The starting design was a 94-residue minibinder that laid a short N-terminal strand and two helices against a bacterial DUF192 domain-containing protein.

Target: MHTSILKKGDQILVTKVRIAKTFFERFSGLMGQKQITIEDVLVFPKCNSVHTFFMRISIDVIFVSAQGVVTQVFSNLNPWRLLLPQKKAAHCIEMPSDEASKMGISIGDSLSCEGVF

Starting design: MAFFFDFEDDELSSEELEEFVREFAEAMKEAVERRGFNPDEIEKALARMFLELIKQGISEEDAIEIVNYIAETLGLSDERNERLVAEARRSYSQ

A model of the two together, with the target as the first chain:
Amino acid sequence: MHTSILKKGDQILVTKVRIAKTFFERFSGLMGQKQITIEDVLVFPKCNSVHTFFMRISIDVIFVSAQGVVTQVFSNLNPWRLLLPQKKAAHCIEMPSDEASKMGISIGDSLSCEGVF
Amino acid sequence: MAFFFDFEDDELSSEELEEFVREFAEAMKEAVERRGFNPDEIEKALARMFLELIKQGISEEDAIEIVNYIAETLGLSDERNERLVAEARRSYSQ
């Protein structure tokens, strides 16, 4: 799986973030995992819809525009949820529950992910 | 999970929803085959999906069609399909 660096402005948030590229990687995401850490942070290029079916844990979901501006933050998204396509969203990031808050990620923040946005 | 749909306006068209449902059903089928989810877990997942579709403004009629299509793609029996719809309707009506 490809990796990159996730930043907020000049601040590095994740030094080795994973990029979901294949169809199955994109559908599966973090499905089946009993616990995840910052090493499991996953970026989905060209993503404006997510689901948490068959997830075993809650996660944080962040949507960004094509330019990397945060458009939506879903904190502690429980398993068995479906978010239909979000207007203005171009990419998506999945991370451990409460991690978006710990990293200080808010709507309007400018994020970057080398090679993706 | 990641899907991308390009909108011309603020609403999801019938064609876009149908494409989403087809891709979702095939991907879910692959995930079920790889992970070995049992039919009871799948039935619960689809009943919850029905409720999520309703919450997001999909009509009850369309939500039923979507859930039935996915259930058929996954090979659930007609009896299970009828049961999951009945259970979802009870939860929605409460």

The binder's strand, M1 to F3, made backbone hydrogen bonds with target R26, N48 and S49, and the following loop rested on target P85. Helix 1 covered an aromatic patch including target F23, F27, F53 and F54, while helix 2 ran along the target loop from W80 to L84. All structures and binding effects here are computed estimates, still to be confirmed by experiment.

When F4Y, A27K and F37I were modeled together, the complex was destabilized. Binder F4 had touched target K46, C47 and N48, binder A27 had faced target F23 and F27, and binder F37 had leaned on target F54. The mutant could not be placed reliably, so no new contacts were available to explain the loss. The starting design remained the running best.

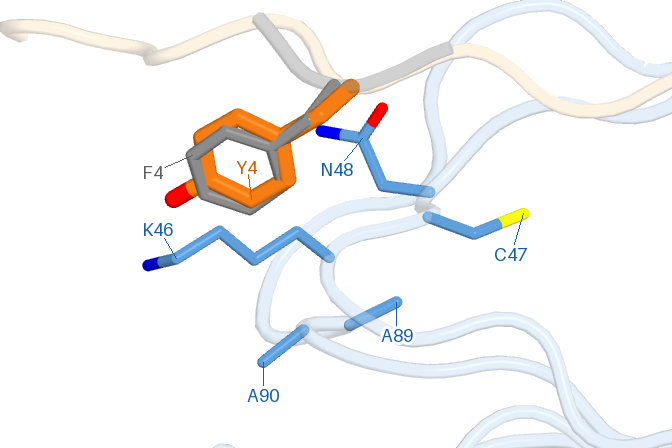
F4Y near target K46, C47 and N48, with the old side chain gray, the new one orange and target residues blue. Throughout, dashed lines are the polar contacts of just the one model drawn; the discussion ignores those that don't recur across predictions.

M1G, D9G and M49L were predicted to make the binder more potent than the running best, and were carried forward. Binder M1 had bonded to target R26 and rested against H51; the glycine instead hydrogen-bonded through its backbone to target H51 and E94. Shedding the side chain may have let the terminus settle closer. Binder position 49 shifted from target F53 to L82, and binder G9 only grazed target K87. No swap could be credited alone.

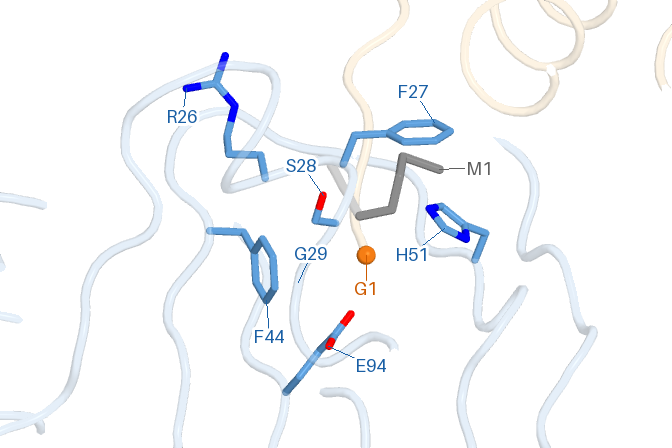
M1G among target R26, H51 and E94.

The F3L, E52S mutant probably bound better, according to the model, and became the running best. Binder L3 kept the backbone bonds to target N48 and S49 and the contact with target F27, but left target F23. Binder S52 gave up a salt bridge to target R81, which was apparently dispensable. Elsewhere, binder L17 reached target L84, binder Q56 bonded to that residue's backbone, and binder L46 met target F53.

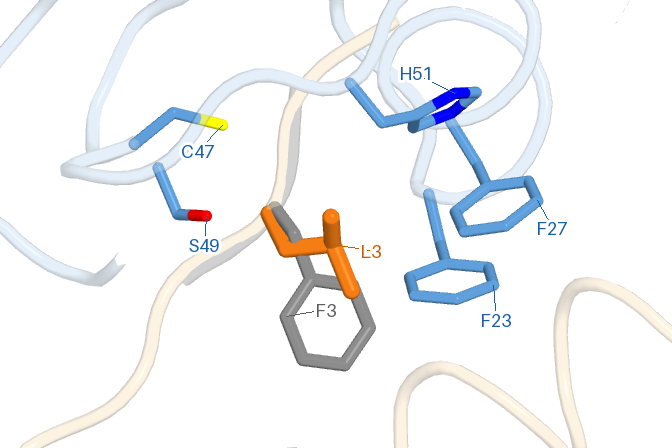
F3L beside target F23, F27 and S49.

Modeling F24Y with L49M destabilized the complex, and neither was kept. Binder F24 had nestled among target F27, H51, F53 and L82, whereas tyrosine held only H51 and L82, perhaps because its hydroxyl suited this largely nonpolar pocket poorly. Binder M49 retained target F53 and L82 but lost R81.

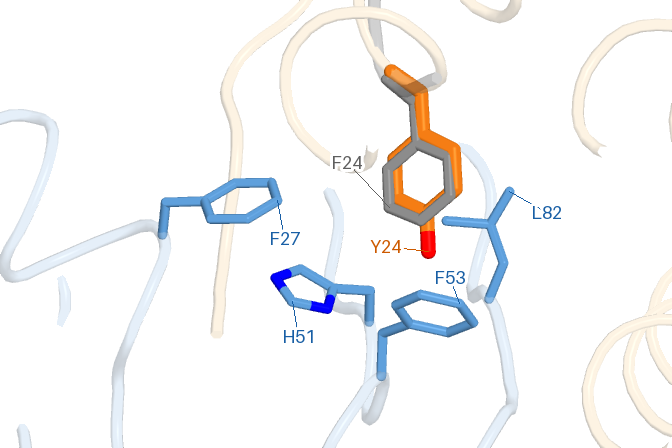
F24Y among target F27, H51, F53 and L82.

L3A and F5Y were predicted to leave the binder far less potent, and were dropped. Binder A3 no longer reached target F27, and both swapped positions lost their backbone hydrogen bonds to target N48, although the tyrosine still touched target P85. Together they seemed to loosen the strand's pairing with the target.

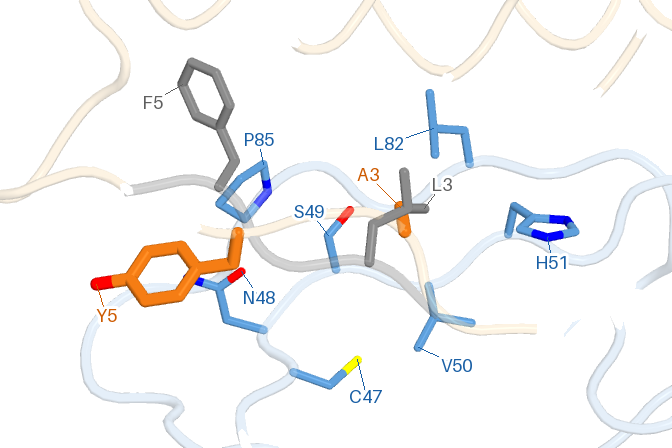
L3A and F5Y near target N48, S49 and P85.

The A2N mutant was expected to bind far worse, and A2 stayed. The alanine had tucked its methyl against target F44 and C47 while bonding to the backbone of target R26. Asparagine turned to target S49, V50 and H51, and binder L3 lost target F27. New hydrogen bonds to target S49 did not compensate, suggesting that the original niche required a small side chain.

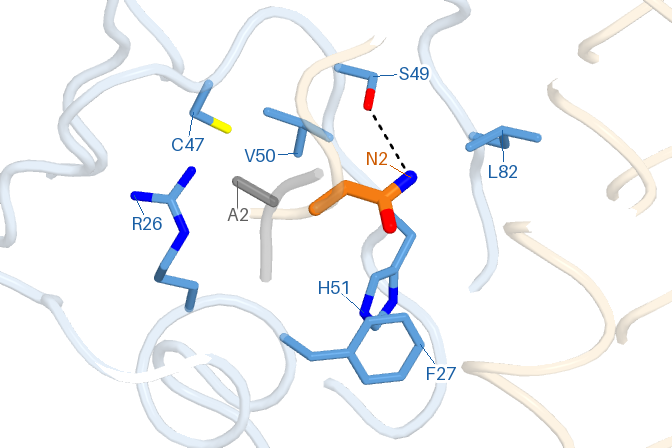
A2N near target R26, C47, S49 and H51.

When R34Y was modeled, the complex was essentially unaffected. Binder R34 had touched target F24, while the tyrosine found no lasting partner, so that contact probably mattered little. The running best was unchanged.

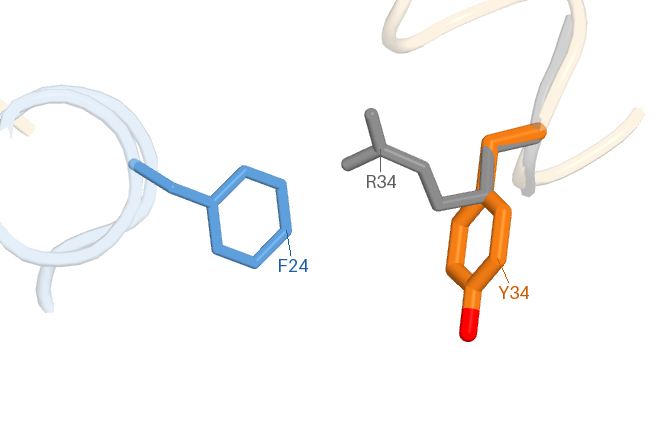
R34Y beside target F24.

G1I, A2M and F7E rendered the binder far less potent in the prediction, and were discarded. No dependable placement emerged. Binder G1 and A2 had bonded to the backbones of target H51 and R26, a close approach that bulky side chains might obstruct. The mutant also lacked the binder F7 ring that had covered target P85, Q86 and K87.

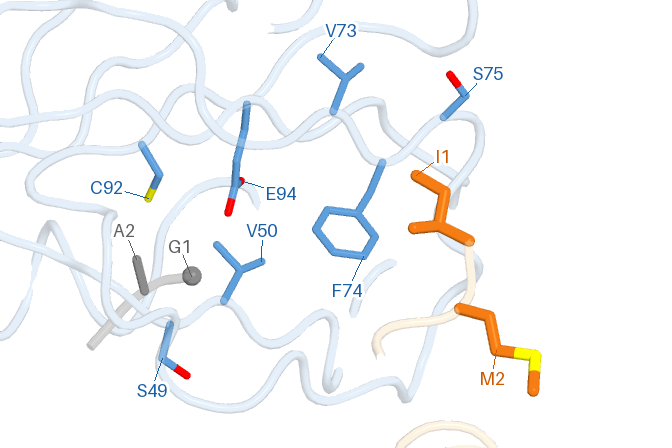
G1I and A2M, laid onto the earlier design's pose, near target S49, V50, C92 and E94.

The L3F, F4Y, R34K mutant was computed to bind worse and was set aside. Binder F3 kept its backbone bonds but traded target F27 for F23. Binder Y4 kept the same partners as the phenylalanine, and binder K34 let go of target F24. Since R34Y had lost that contact harmlessly, likelier causes were the shift at position 3 and the loss of packing by binder L17 and L49 on target L84 and F53.

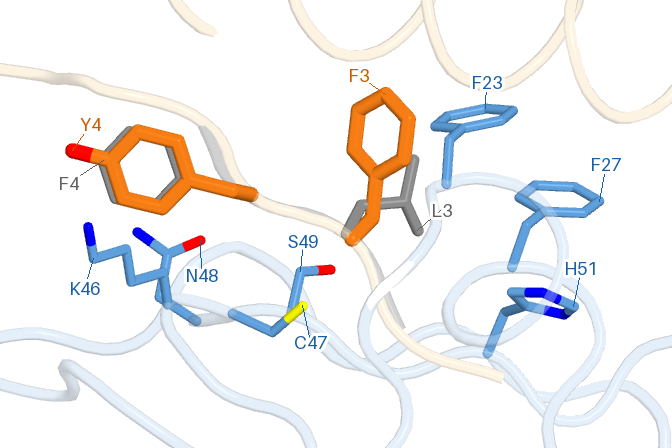
L3F and F4Y near target F23, F27, K46 and N48.

With F7S, R35W and S52D modeled, the complex was destabilized, and the running best stood. Serine abandoned binder F7's contacts with target P85 to K87, and binder W35 left target F54 and merely brushed target F24. Binder D52 restored a salt bridge to target R81, which apparently could not offset the lost packing.

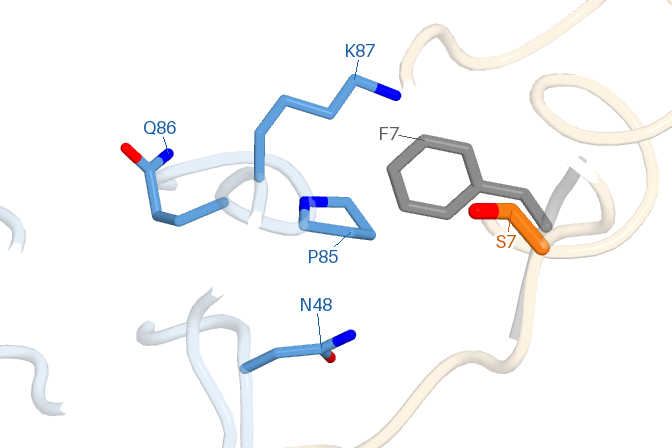
F7S beside target P85, Q86 and K87.

A2Q, L17F and F24K were predicted to cut potency sharply, and none was kept. The mutant had no trustworthy bound arrangement. Glutamine may have crowded the niche at target F44 and C47, and lysine put a charge where binder F24 had met target F27, H51, F53 and L82. The effect of enlarging binder L17, next to target L84, could not be separated out.

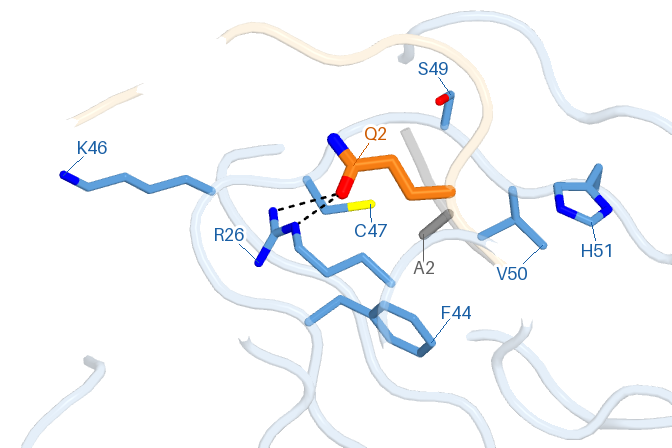
A2Q near target R26, F44 and C47.

The F20R mutant probably bound far worse, by computation, and was rejected. Binder F20 had reached from helix 1 to target S49, L82, L84 and P85. The arginine version could not be positioned with confidence, but this single swap suggested that a flexible, charged chain was a poor substitute for a ring on that mostly hydrophobic surface.

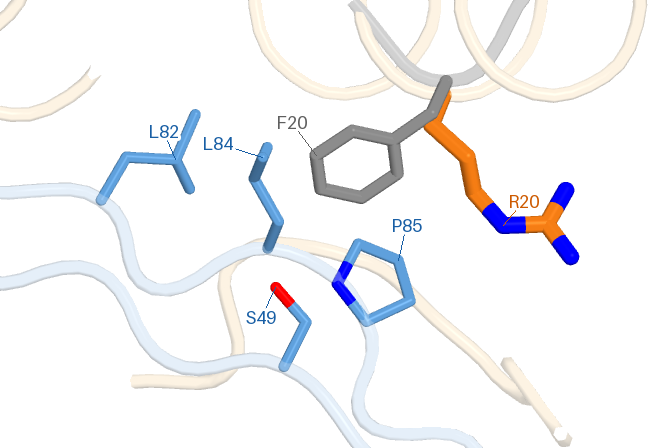
F20R, laid onto the earlier design's pose, among target S49, L82, L84 and P85.

When R48G was modeled, the complex was stabilized, and the swap joined the running best. Binder R48, on helix 2, had held its positive charge close to target R81. Glycine only skimmed target W80 and R81, so the gain plausibly came from relieving repulsion. Nearby, binder E41 and K44 picked up target W80 as binder I42 released it.

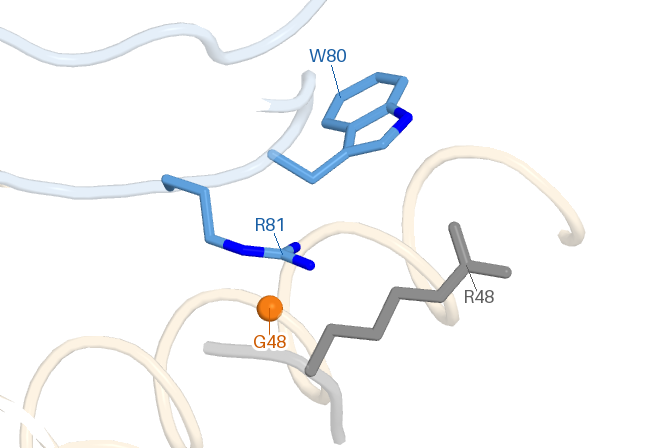
R48G beside target W80 and R81.

A31F, K44R and K55D left the binder about equally potent in the model, and were not adopted. Binder A31 had scarcely reached target F27, whereas phenylalanine covered target F24, F27 and M31. Binder R44 stayed on target W80, and position 55 remained out of contact. Binder F24 lost target H51 and L82, however, which may have canceled the added packing.

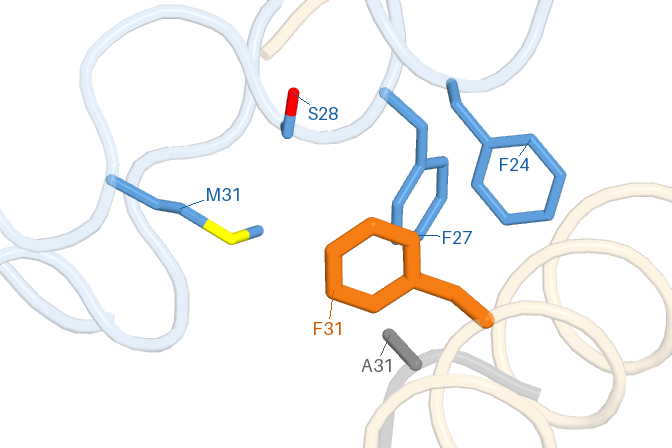
A31F near target F24, F27 and M31.

The F20I, R35F, N68K mutant was predicted to bind far worse and was dropped. Of binder F20's partners, isoleucine retained only target P85. Binder F35 added target M31 to F54, and position 68 touched the target neither before nor after. Alongside F20R, this hinted that position 20 needed a ring's reach as well as hydrophobicity.

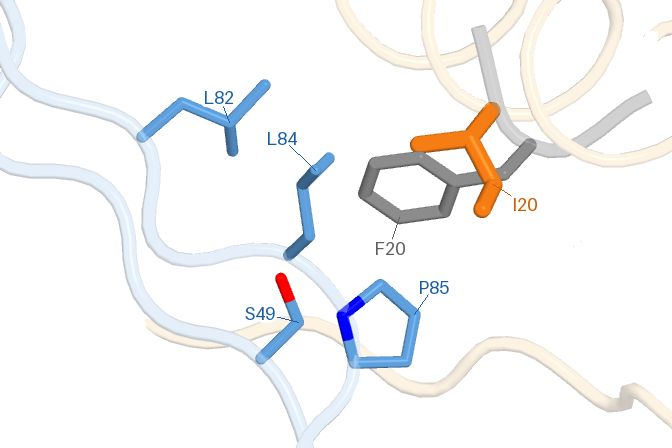
F20I among target S49, L82, L84 and P85.

Modeling A27D, A31F and E41D stabilized the complex, and all three entered the running best. Binder F31 spanned target F24, F27, M31 and, this time, F54. Binder D27 stayed against target F23 and F27, while binder D41 kept target W80 but left F54; binder F37 gained both of those rings. Fuller aromatic packing was a plausible cause, though A31F had brought no net gain with different companions.

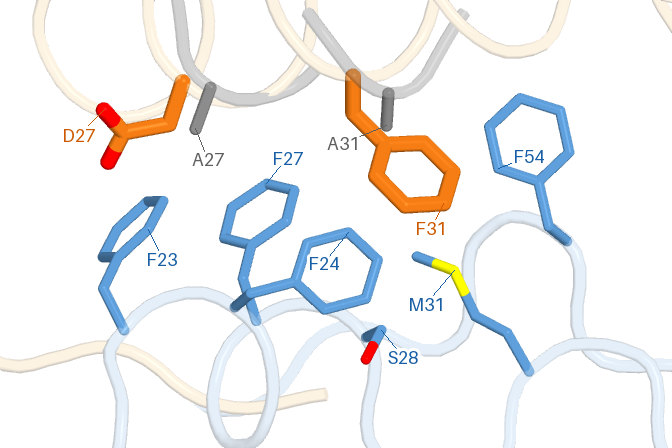
A31F and A27D near target F23, F24, F27, M31 and F54.

M28K and F31I were expected to make the binder far less potent, and were not retained. Binder M28 had lain among target F27, F53 and F54, beside the surface covered by binder F31. The model found no reliable placement for the mutant. Burying a lysine there while removing the neighboring ring could have disrupted the hydrophobic cluster.

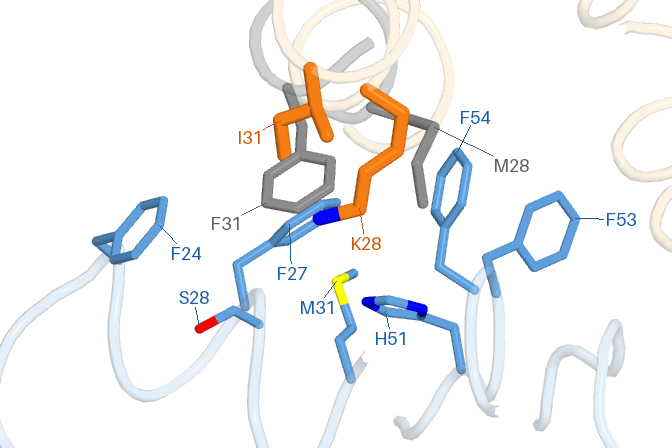
M28K and F31I, laid onto the earlier design's pose, near target F27, M31, F53 and F54.

The Q56I mutant bound far worse in the prediction, and Q56 stayed. This helix 2 glutamine had hydrogen-bonded to the backbone of target L82 and L84 and lain against L83 and L84. Isoleucine kept only the packing on target L84. Its side chain cannot form hydrogen bonds, which probably explained much of the loss.

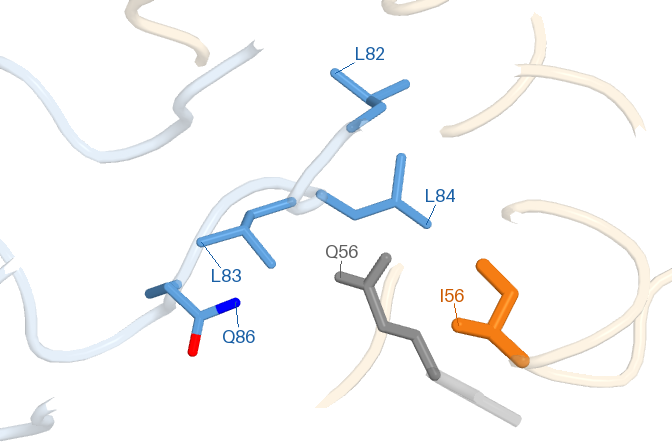
Q56I beside target L82, L83 and L84.

The overall best design carried M1G, F3L, D9G, A27D, A31F, E41D, R48G, M49L and E52S. It was predicted to bind far better than the start, with a confidently modeled interface.

Final design: GALFFDFEGDELSSEELEEFVREFAEDMKEFVERRGFNPDDIEKALAGLFLSLIKQGISEEDAIEIVNYIAETLGLSDERNERLVAEARRSYSQ

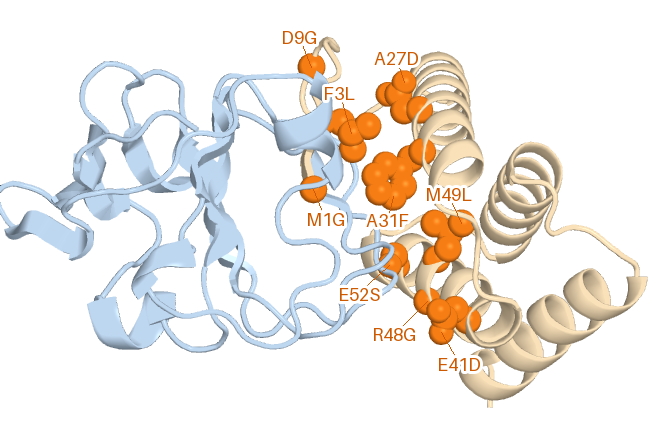
The final complex, with the target pale blue, the binder pale orange and side chains that differ from the start as orange spheres.

The predictions favored a binder whose N-terminal strand paired closely with the target backbone: small residues at positions 1 and 2, then leucine at 3 reaching target F27. They also favored broad nonpolar packing, with binder F7 and F20 on the target loop around P85, and binder F24 and M28 on the aromatic patch around target F27 and F53, joined in a suitable background by binder F31. On helix 2, they favored glutamine at 56 to bond with the target backbone, and removal of the positive charge at 48, opposite target R81. Position 34 and a salt bridge from 52 appeared to matter little.

The predictions disfavored bulk at binder position 2, trimmed side chains at 3, 7 or 20, charge at 20, 24 or 28, and loss of the amide at 56. Single swaps supported these preferences at positions 2, 20, 48 and 56; the rest were inferred from swaps made together.